Redesigning a minibinder against an SOS response-associated peptidase

A phenylalanine on a helix, with an arginine on either side in the sequence, is the landmark of this site on the SOS response-associated peptidase from Verrucomicrobium. It offers a nonpolar ring amid many charges. All structures and binding outcomes here are computed, not measured.

Target sequence: MCGRFRYRGMTIESDELKHVPGLEIRKAFPPRFNIAPTQLSPIVRATKDGGHEVEALRWGLLPFWAKDQSFGAKTINARAETVPEKPAFRNAFRFRRCLVLSHGFFEWETTPTGKQPWLFTLPGESLMVFAGLWESWTPKDAPPETPPTETFSILTTTATTRGAWIHDRFPVVLAPEDWVHWMDDSISPQELERLVQKVQTGHAATEMNQWPVTRKMSNARYEAPDAVEPLSTQGKEGTDLLL

Starting binder, 94 residues: MTRRDSAELASGLRVELVQEGRTATVRLRDADGEVVEQLIRRLRYPDRPPRIDVEDDPDRPDGPLVVNSPSGTFEIDAADKAAALERLRERRRR

Predicted starting complex, target first:
């Protein structure tokens, strides 16, 4: 499953989201090299009157009927092929779609010597936006003033690029022309069905860059800049005689 | 500003969501538009449009109604649904 990604950060002056009308960026978001489930990460969602906002939500979607927060371990990804019908996702899919901001995702290759992580990026390490879903959840019998837990999930699809030999599922990557449409909660159920078919088959299938990274990434708590660097530039891990 | 949306059910009930400020009133109506049950919900996102989808599982006639909107998802529990259906049936007798 798609369980790790990185994010190069965002400032109030960032223009990577210039295609999103009425976007409010109220704070900077620092770089993150190894975002894992349960962690907060910035997403973009629609607000009133055609505007949008950036908010940090927790990774692992909690449907309204979830008994507690541990359910989120099962819901970090939503398969685009079945998302309209799955009980955990269908309500959010209908009205609470979001953009998940990233600059690449990781997947692990099974090799004879163990699991080798690879980083996948767009050309120039440009913004890579995943199709996401979000929810606002409180426990069923919580007092009315209980702050909600806001969570997200990432849509996945069958890998169809040269990276498919590494892993069979990739996140749904949205082209910029689909960002606003994906978040639009006013589209009809028929248009939404067409949109999900388009984005799962028409995601950025142009060649992603991919390179192996340090196996320290297998630790979900590893957080250092070398997590995103190609192994060939990190010294002795498999390159000890290249210098 | 008052905003609303509604959905009709096969049972003859109509679910209407009416938003005023941070409060939504969920009304169950009969075919003649009369209110047969009214519930109050506080909205998480009161500025979102009140567009609704209502799930009423025909294989579980004793189950709840699930109301999904941009402002959130909530239930009309089975007891409230049953009360509304009984009031509708009483009106049909004369």
């Amino acid at each position: 499953m798609c369980g790790r990604f990185r994010y190069r950060g965002m400032t109030i002056e960032s223009d990577e989201l210039k295609h999103v009308p009425g976007l409010e960026i109220r704070k900077a978001f620092p770089p993150r090299f190894n975002i894992a489930p349960t962690q907060l990460s910035p997403i973009v969602r629609a607000t009133k009157d055609g505007g949008h906002e950036v908010e940090a939500l927790r990774w692992g979607l909690l449907p309204f009927w979830a008994k507690d927060q541990s359910f989120g371990a099962k819901t970090i990804n939503a398969r685009a092929e079945t998302v309209p019908e799955k009980p955990a996702f269908r309500n959010a899919f209908r009205f609470r779609r979001c953009l998940v901001l990233s600059h690449g995702f990781f997947e692990w290759e099974t090799t004879p010597t163990g699991k080798q992580p690879w980083l996948f990026t767009l050309p120039g390490e440009s913004l890579m936006v995943f199709a996401g879903l979000w929810e606002s959840w409180t426990p069923k019998d919580a007092p009315p003033e209980t702050p909600p837990t806001e969570t997200f999930s990432i849509l996945t699809t069958t890998a169809t690029t040269r990276g498919a030999w590494i892993h069979d599922r990739f996140p749904v990557v949205l082209a910029p022309e689909d960002w606003v449409h994906w978040m639009d909660d006013s589209i009809s159920p028929q248009e939404l069905e067409r949109l999900v078919q388009k984005v799962q088959t028409g995601h950025a299938a142009t060649e992603m860059n991919q390179w192996p990274v340090t196996r320290k990434m297998s630790n979900a708590r590893y957080e250092a800049p070398d997590a995103v660097e190609p192994l060939s530039t990190q010294g002795k891990e498999g390159t000890d005689l290249l210098l | 500003m008052t905003r609303r949306d509604s959905a009709e059910l096969a049972s003859g009930l109509r679910v209407e969501l009416v938003q005023e400020g941070r409060t939504a009133t969920v009304r169950l109506r009969d075919a003649d538009g009369e209110v047969v049950e009214q519930l109050i919900r506080r909205l998480r996102y009161p500025d979102r449009p009140p567009r609704i989808d209502v799930e009423d599982d025909p294989d579980r006639p004793d189950g709840p109604l699930v109301v999904n909107s941009p402002s959130g998802t909530f239930e009309i529990d089975a007891a409230d649904k049953a009360a509304a259906l009984e009031r509708l049936r009483e009106r049909r007798r004369r």

That phenylalanine is the target's Phe95, and the binder meets it with Arg51, Asp53, Asn68 and Pro70. A second target ring, Phe64, lies against the binder's Val66, Thr73 and Glu75. Each round makes its swaps in the best binder design so far and is compared with that design.

Round 1. I40T/L43I is predicted to strengthen binding. On the binder's fourth strand, Ile40 has no lasting contact with the target, whereas the smaller Thr40 rests against the target's Pro144. Loop position 43 stays unengaged. Elsewhere, binder Tyr45 reaches target Glu53 and binder Asp77 forms a salt bridge with target Lys140, while binder Asp47 leaves target Lys48. The threonine contact may help, but the swaps are not tested separately. Both are carried forward.

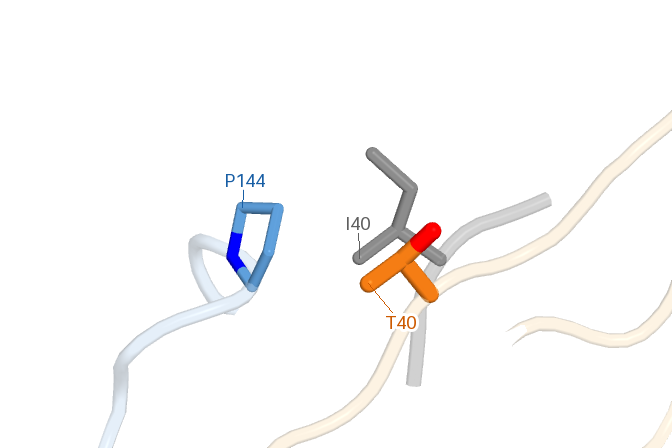
I40T near target Pro144, with the old binder laid onto the new pose; in close-ups the old side chain is gray, the new one orange and target residues blue. Only one of the repeated predictions is pictured each time, with dashes for its possible hydrogen bonds; a bond that most other predictions lack is treated as absent in the text.

Round 2. R48G/R51V/T73V gives a far poorer predicted binder, which cannot be placed reliably on the target. Before the swaps, the binder's loop residue Arg48 touches target Thr47, hydrogen-bonds to the Phe95 backbone and pairs with Asp185. Binder Arg51 leans on Phe95, and Thr73, on the seventh strand, touches target Phe64 and Asn91 and hydrogen-bonds to Arg96. The replacements remove two positive charges and a hydroxyl, and any of these losses could matter.

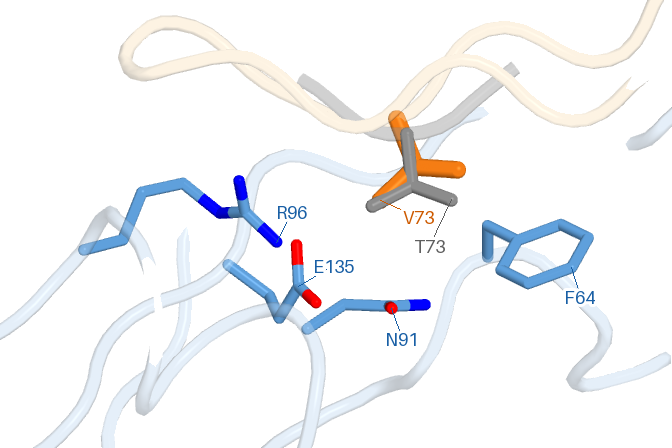
T73V with target Phe64, Asn91, Arg96 and Glu135.

Round 3. S69L/E75R is predicted to weaken binding greatly. Binder Leu69 keeps the backbone hydrogen bond that serine makes to target Arg96. On the seventh strand, Arg75 still touches target Phe64 but brings a positive charge near target Lys140. That repulsion, or the bulk of leucine, may outweigh new contacts from binder Arg44 to target Arg45 and from binder Glu55 to target Asn91.

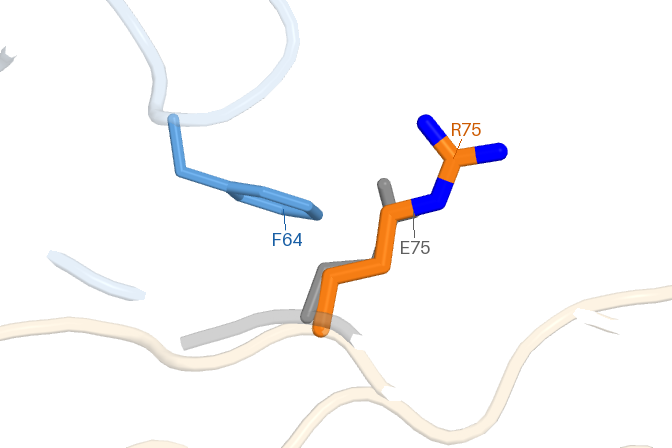
E75R with target Phe64.

Round 4. With R51D/N68L, predicted binding is much weaker and no dependable pose emerges. Binder Asn68, on the sixth strand, had touched target Asn91 and Phe95 while hydrogen-bonding to the Asn91 backbone and to Arg96. Leucine's side chain cannot make such bonds. Asp51, meanwhile, replaces the long arginine beside Phe95 with a short acid. Either swap could be responsible.

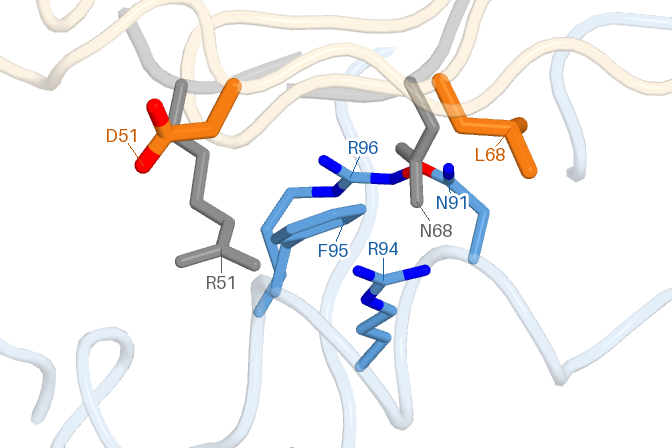
N68L and R51D with target Asn91, Arg94, Phe95 and Arg96.

Round 5. D77S leaves predicted binding about the same. The binder's loop aspartate loses its salt bridge with target Lys140, and serine finds no partner. The bridge apparently adds little, as is common for charge pairs that water can solvate. Asp77 stays.

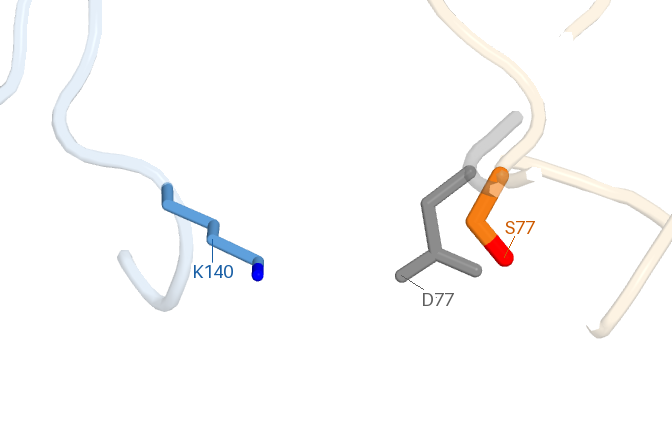
D77S with target Lys140.

Round 6. D53V/N68E/P70G is a much poorer predicted binder, with no trustworthy placement. All three original residues touch target Phe95. Binder Asp53 also pairs with target Arg94, and Pro70 lies against target Asp185. Glutamate at 68 lacks the amide that can donate a hydrogen bond to the target's backbone, and glycine removes proline's ring and rigidity. The effects cannot be separated.

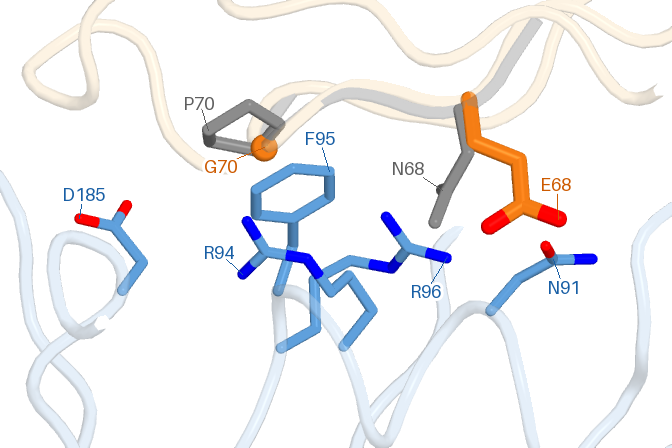
N68E and P70G with target Asn91, Arg94, Phe95, Arg96 and Asp185, the variant laid onto the earlier design's pose.

Round 7. R41L/R44K sharply weakens predicted binding. Binder Arg41, on the fourth strand, hydrogen-bonds to the backbone of target Lys140, while leucine makes no lasting contact. Loop residue Arg44, though close to the target's positive Arg45, pairs with target Glu53, Glu55 and Glu150; lysine keeps only Glu150. The bridge from binder Asp77 also disappears. These losses may add up, but neither swap can be singled out.

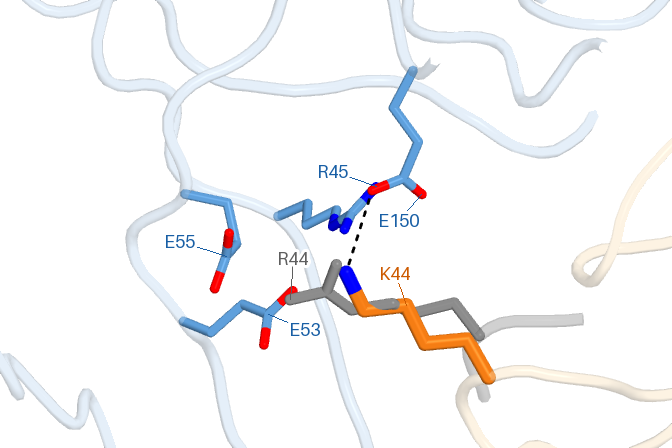
R44K with target Arg45, Glu53, Glu55 and Glu150.

Round 8. R48K/P70L/E75Q makes little difference to predicted binding. Binder Lys48 preserves the contact with target Thr47 and the bridge to Asp185, with a hydrogen bond to the Ala46 backbone in place of Phe95's. Leu70 covers target Phe95 and Asp185 as proline does, and Gln75 stays against target Phe64. Binder Arg42 and Asp47 pick up target Pro148 and Lys48, respectively. The swaps are not kept.

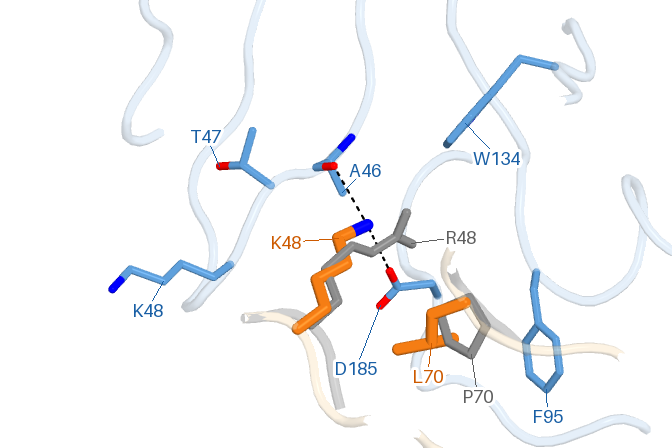
R48K and P70L with target Ala46, Thr47, Lys48, Phe95, Trp134 and Asp185.

Round 9. E75Q alone yields a better predicted binder and is carried forward. Both side chains touch target Phe64, so the contacts do not explain the gain. Plausibly, a neutral amide is easier to shield from water against an aromatic ring than a charged group. The result also suggests that R48K and P70L together offset this benefit in round 8.

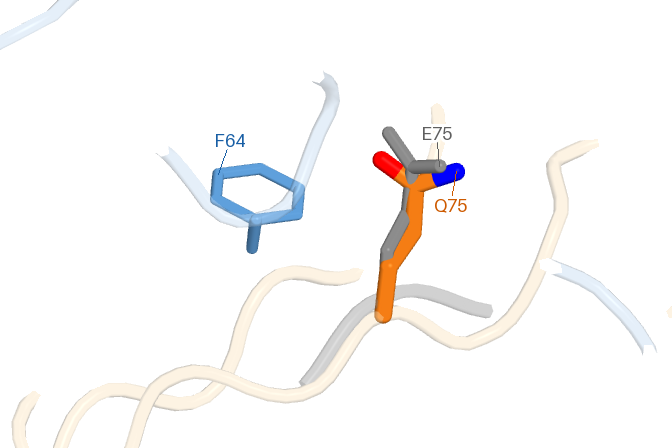
E75Q with target Phe64.

Round 10. S69G is predicted to weaken binding. The backbone hydrogen bond to target Arg96 survives. Binder Tyr45 gains contact with target Trp134, while binder Arg51 comes near the similarly charged target Arg94. Glycine may loosen the sixth strand between Asn68 and Pro70, which both meet the target.

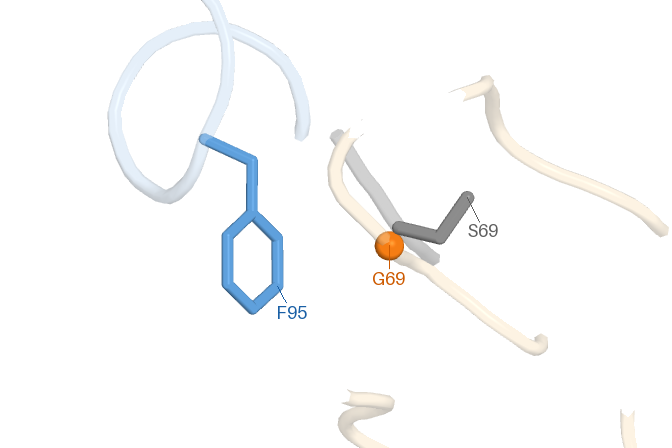
S69G with target Phe95.

Round 11. Predicted binding is essentially unchanged by S69N. Asparagine keeps the same backbone bond to target Arg96. Since every residue tried here does so, the side chain probably matters through the binder's local shape, with small polar residues fitting well. Ser69 stays.

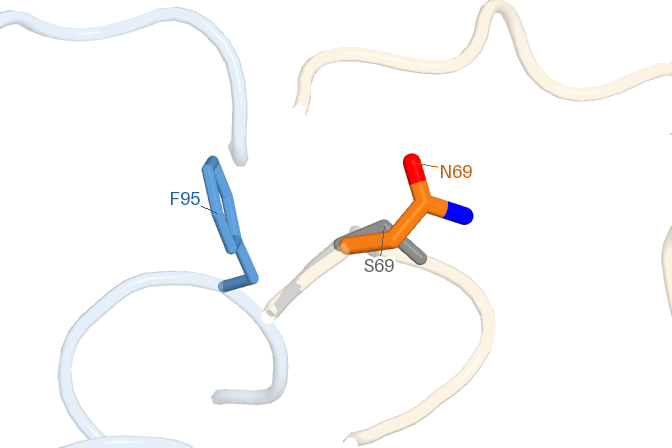
S69N with target Phe95.

Round 12. R14E has no clear effect on predicted binding. Neither residue at this position on the binder's second strand engages the target, which likely explains why reversing the charge is tolerated. The swap is not kept.

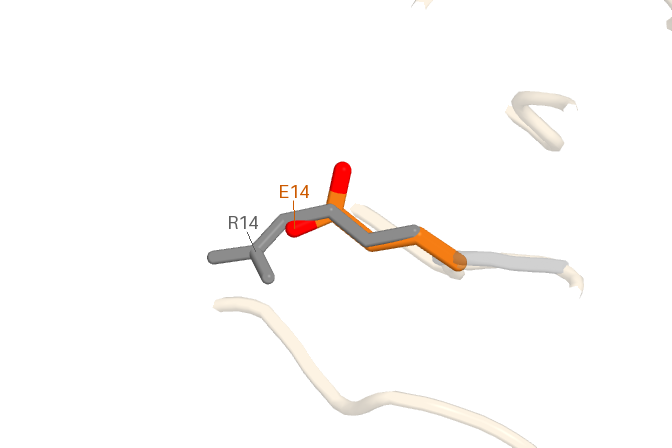
R14E, with no target residue close enough to be drawn.

Round 13. R51F makes a poorer predicted binder. In the best design so far, Arg51 touches target Phe95 and Ser186 and forms a salt bridge with Asp185. Phenylalanine keeps the packing but loses the bridge, and binder Arg42 parts from target Thr146 and Pro147. This loop position seems to benefit from positive charge, consistent with the rounds that include valine or aspartate here.

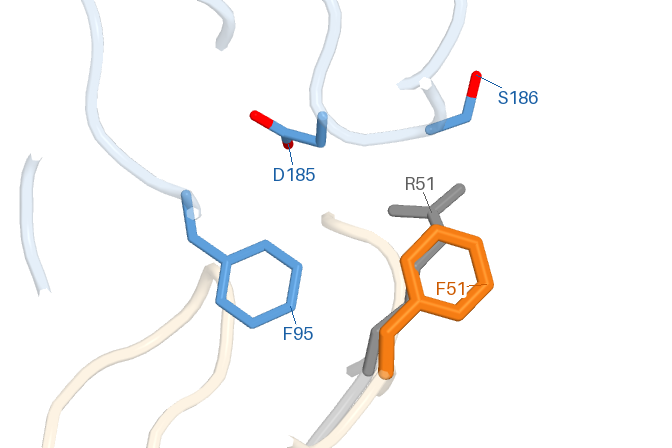
R51F with target Phe95, Asp185 and Ser186.

Round 14. Q38L/R44G/S69N leaves predicted binding roughly level and is set aside. Binder position 38 remains unengaged, and Asn69 keeps its backbone bond. Gly44 only grazes target Pro148 and Glu150, giving up arginine's salt bridges but also its repulsion with target Arg45. Binder Tyr45 loses hydrogen bonds to target Arg45 and Glu53, and Arg51 nears target Arg94. New hydrogen bonds from the binder's Gly72 backbone to target Arg96 and from Thr73 to target Glu135 may compensate. Lost Arg44 bridges alone are therefore unlikely to explain round 7.

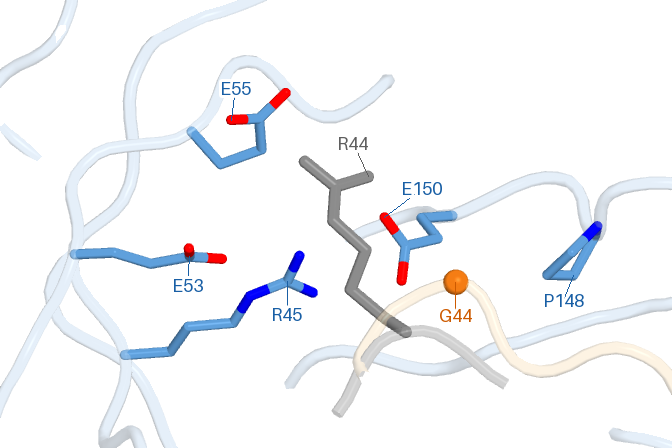
R44G with target Arg45, Glu53, Glu55, Pro148 and Glu150.

Round 15. R41Q/D53L/G72L is predicted to strengthen binding, and all three swaps are kept. On the binder's fifth strand, Leu53 trades a salt bridge with target Arg94 for packing against that residue, while still touching Phe95. Leucine may suit the ring and the arginine's hydrocarbon stem, though no variant isolates it. Binder Gln41 only brushes target Thr138, where arginine had rested, and Pro144. Leu72 skims target Arg96, as glycine did, and Ser136. Binder Arg48 gains a hydrogen bond to the target's Ala46 backbone.

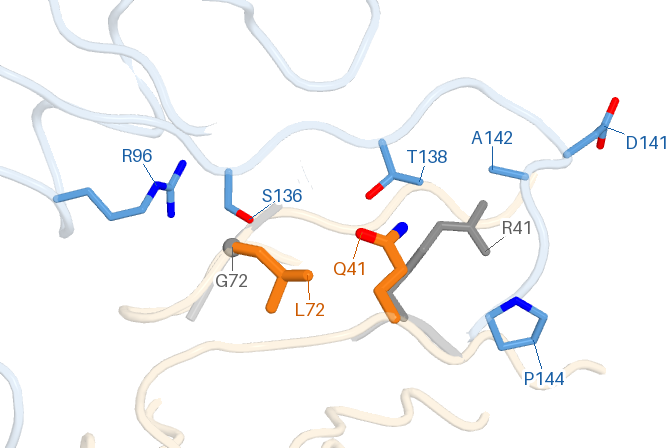
R41Q and G72L with target Arg96, Ser136, Thr138, Asp141, Ala142 and Pro144.

The best design overall carries I40T/R41Q/L43I/D53L/G72L/E75Q. It is a far better predicted binder than the start, and its interface is modelled with confidence.

Final sequence: MTRRDSAELASGLRVELVQEGRTATVRLRDADGEVVEQLTQRIRYPDRPPRILVEDDPDRPDGPLVVNSPSLTFQIDAADKAAALERLRERRRR

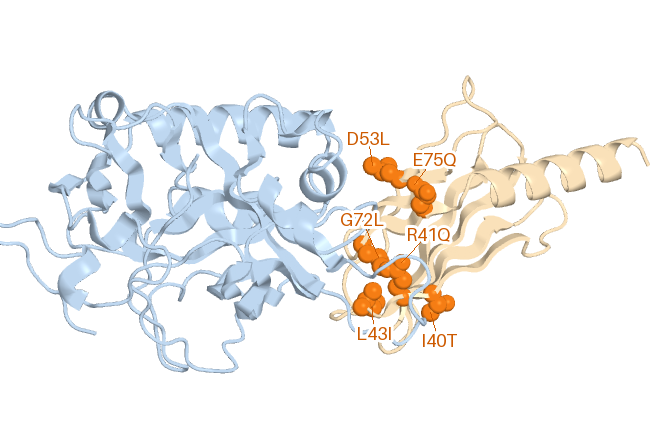
The whole final complex, with the target pale blue, the binder pale orange and side chains that differ from the start as orange spheres.

For this target, the predictions favor nonpolar cover around Phe95, bordered by polar partners. Binder Leu53 and Pro70 supply the cover, while the amide of Asn68 links to the target's Asn91 backbone and Arg96. Binder positions 48 and 51 appear to want long, positive side chains for target Asp185, and binder Glu55 pairs with target Arg90. Against target Phe64, the favored binder residues are uncharged: Val66, Gln75 and Thr73, which also hydrogen-bonds to Arg96. Binder Tyr45 engages target Arg45, Thr47 and Glu53, and Thr40 meets target Pro144, although their individual worth is untested.

The predictions argue against glycine at binder position 69, phenylalanine at 51 and glutamate at 75. With less certainty, because the swaps come in groups, they disfavor replacing Asn68, stripping the charge from 48, placing leucine at 69 or arginine at 75, and combining Leu41 with Lys44. Binder positions 14 and 77 tolerate the swaps tried, so a modelled salt bridge is not always a reason to keep a residue.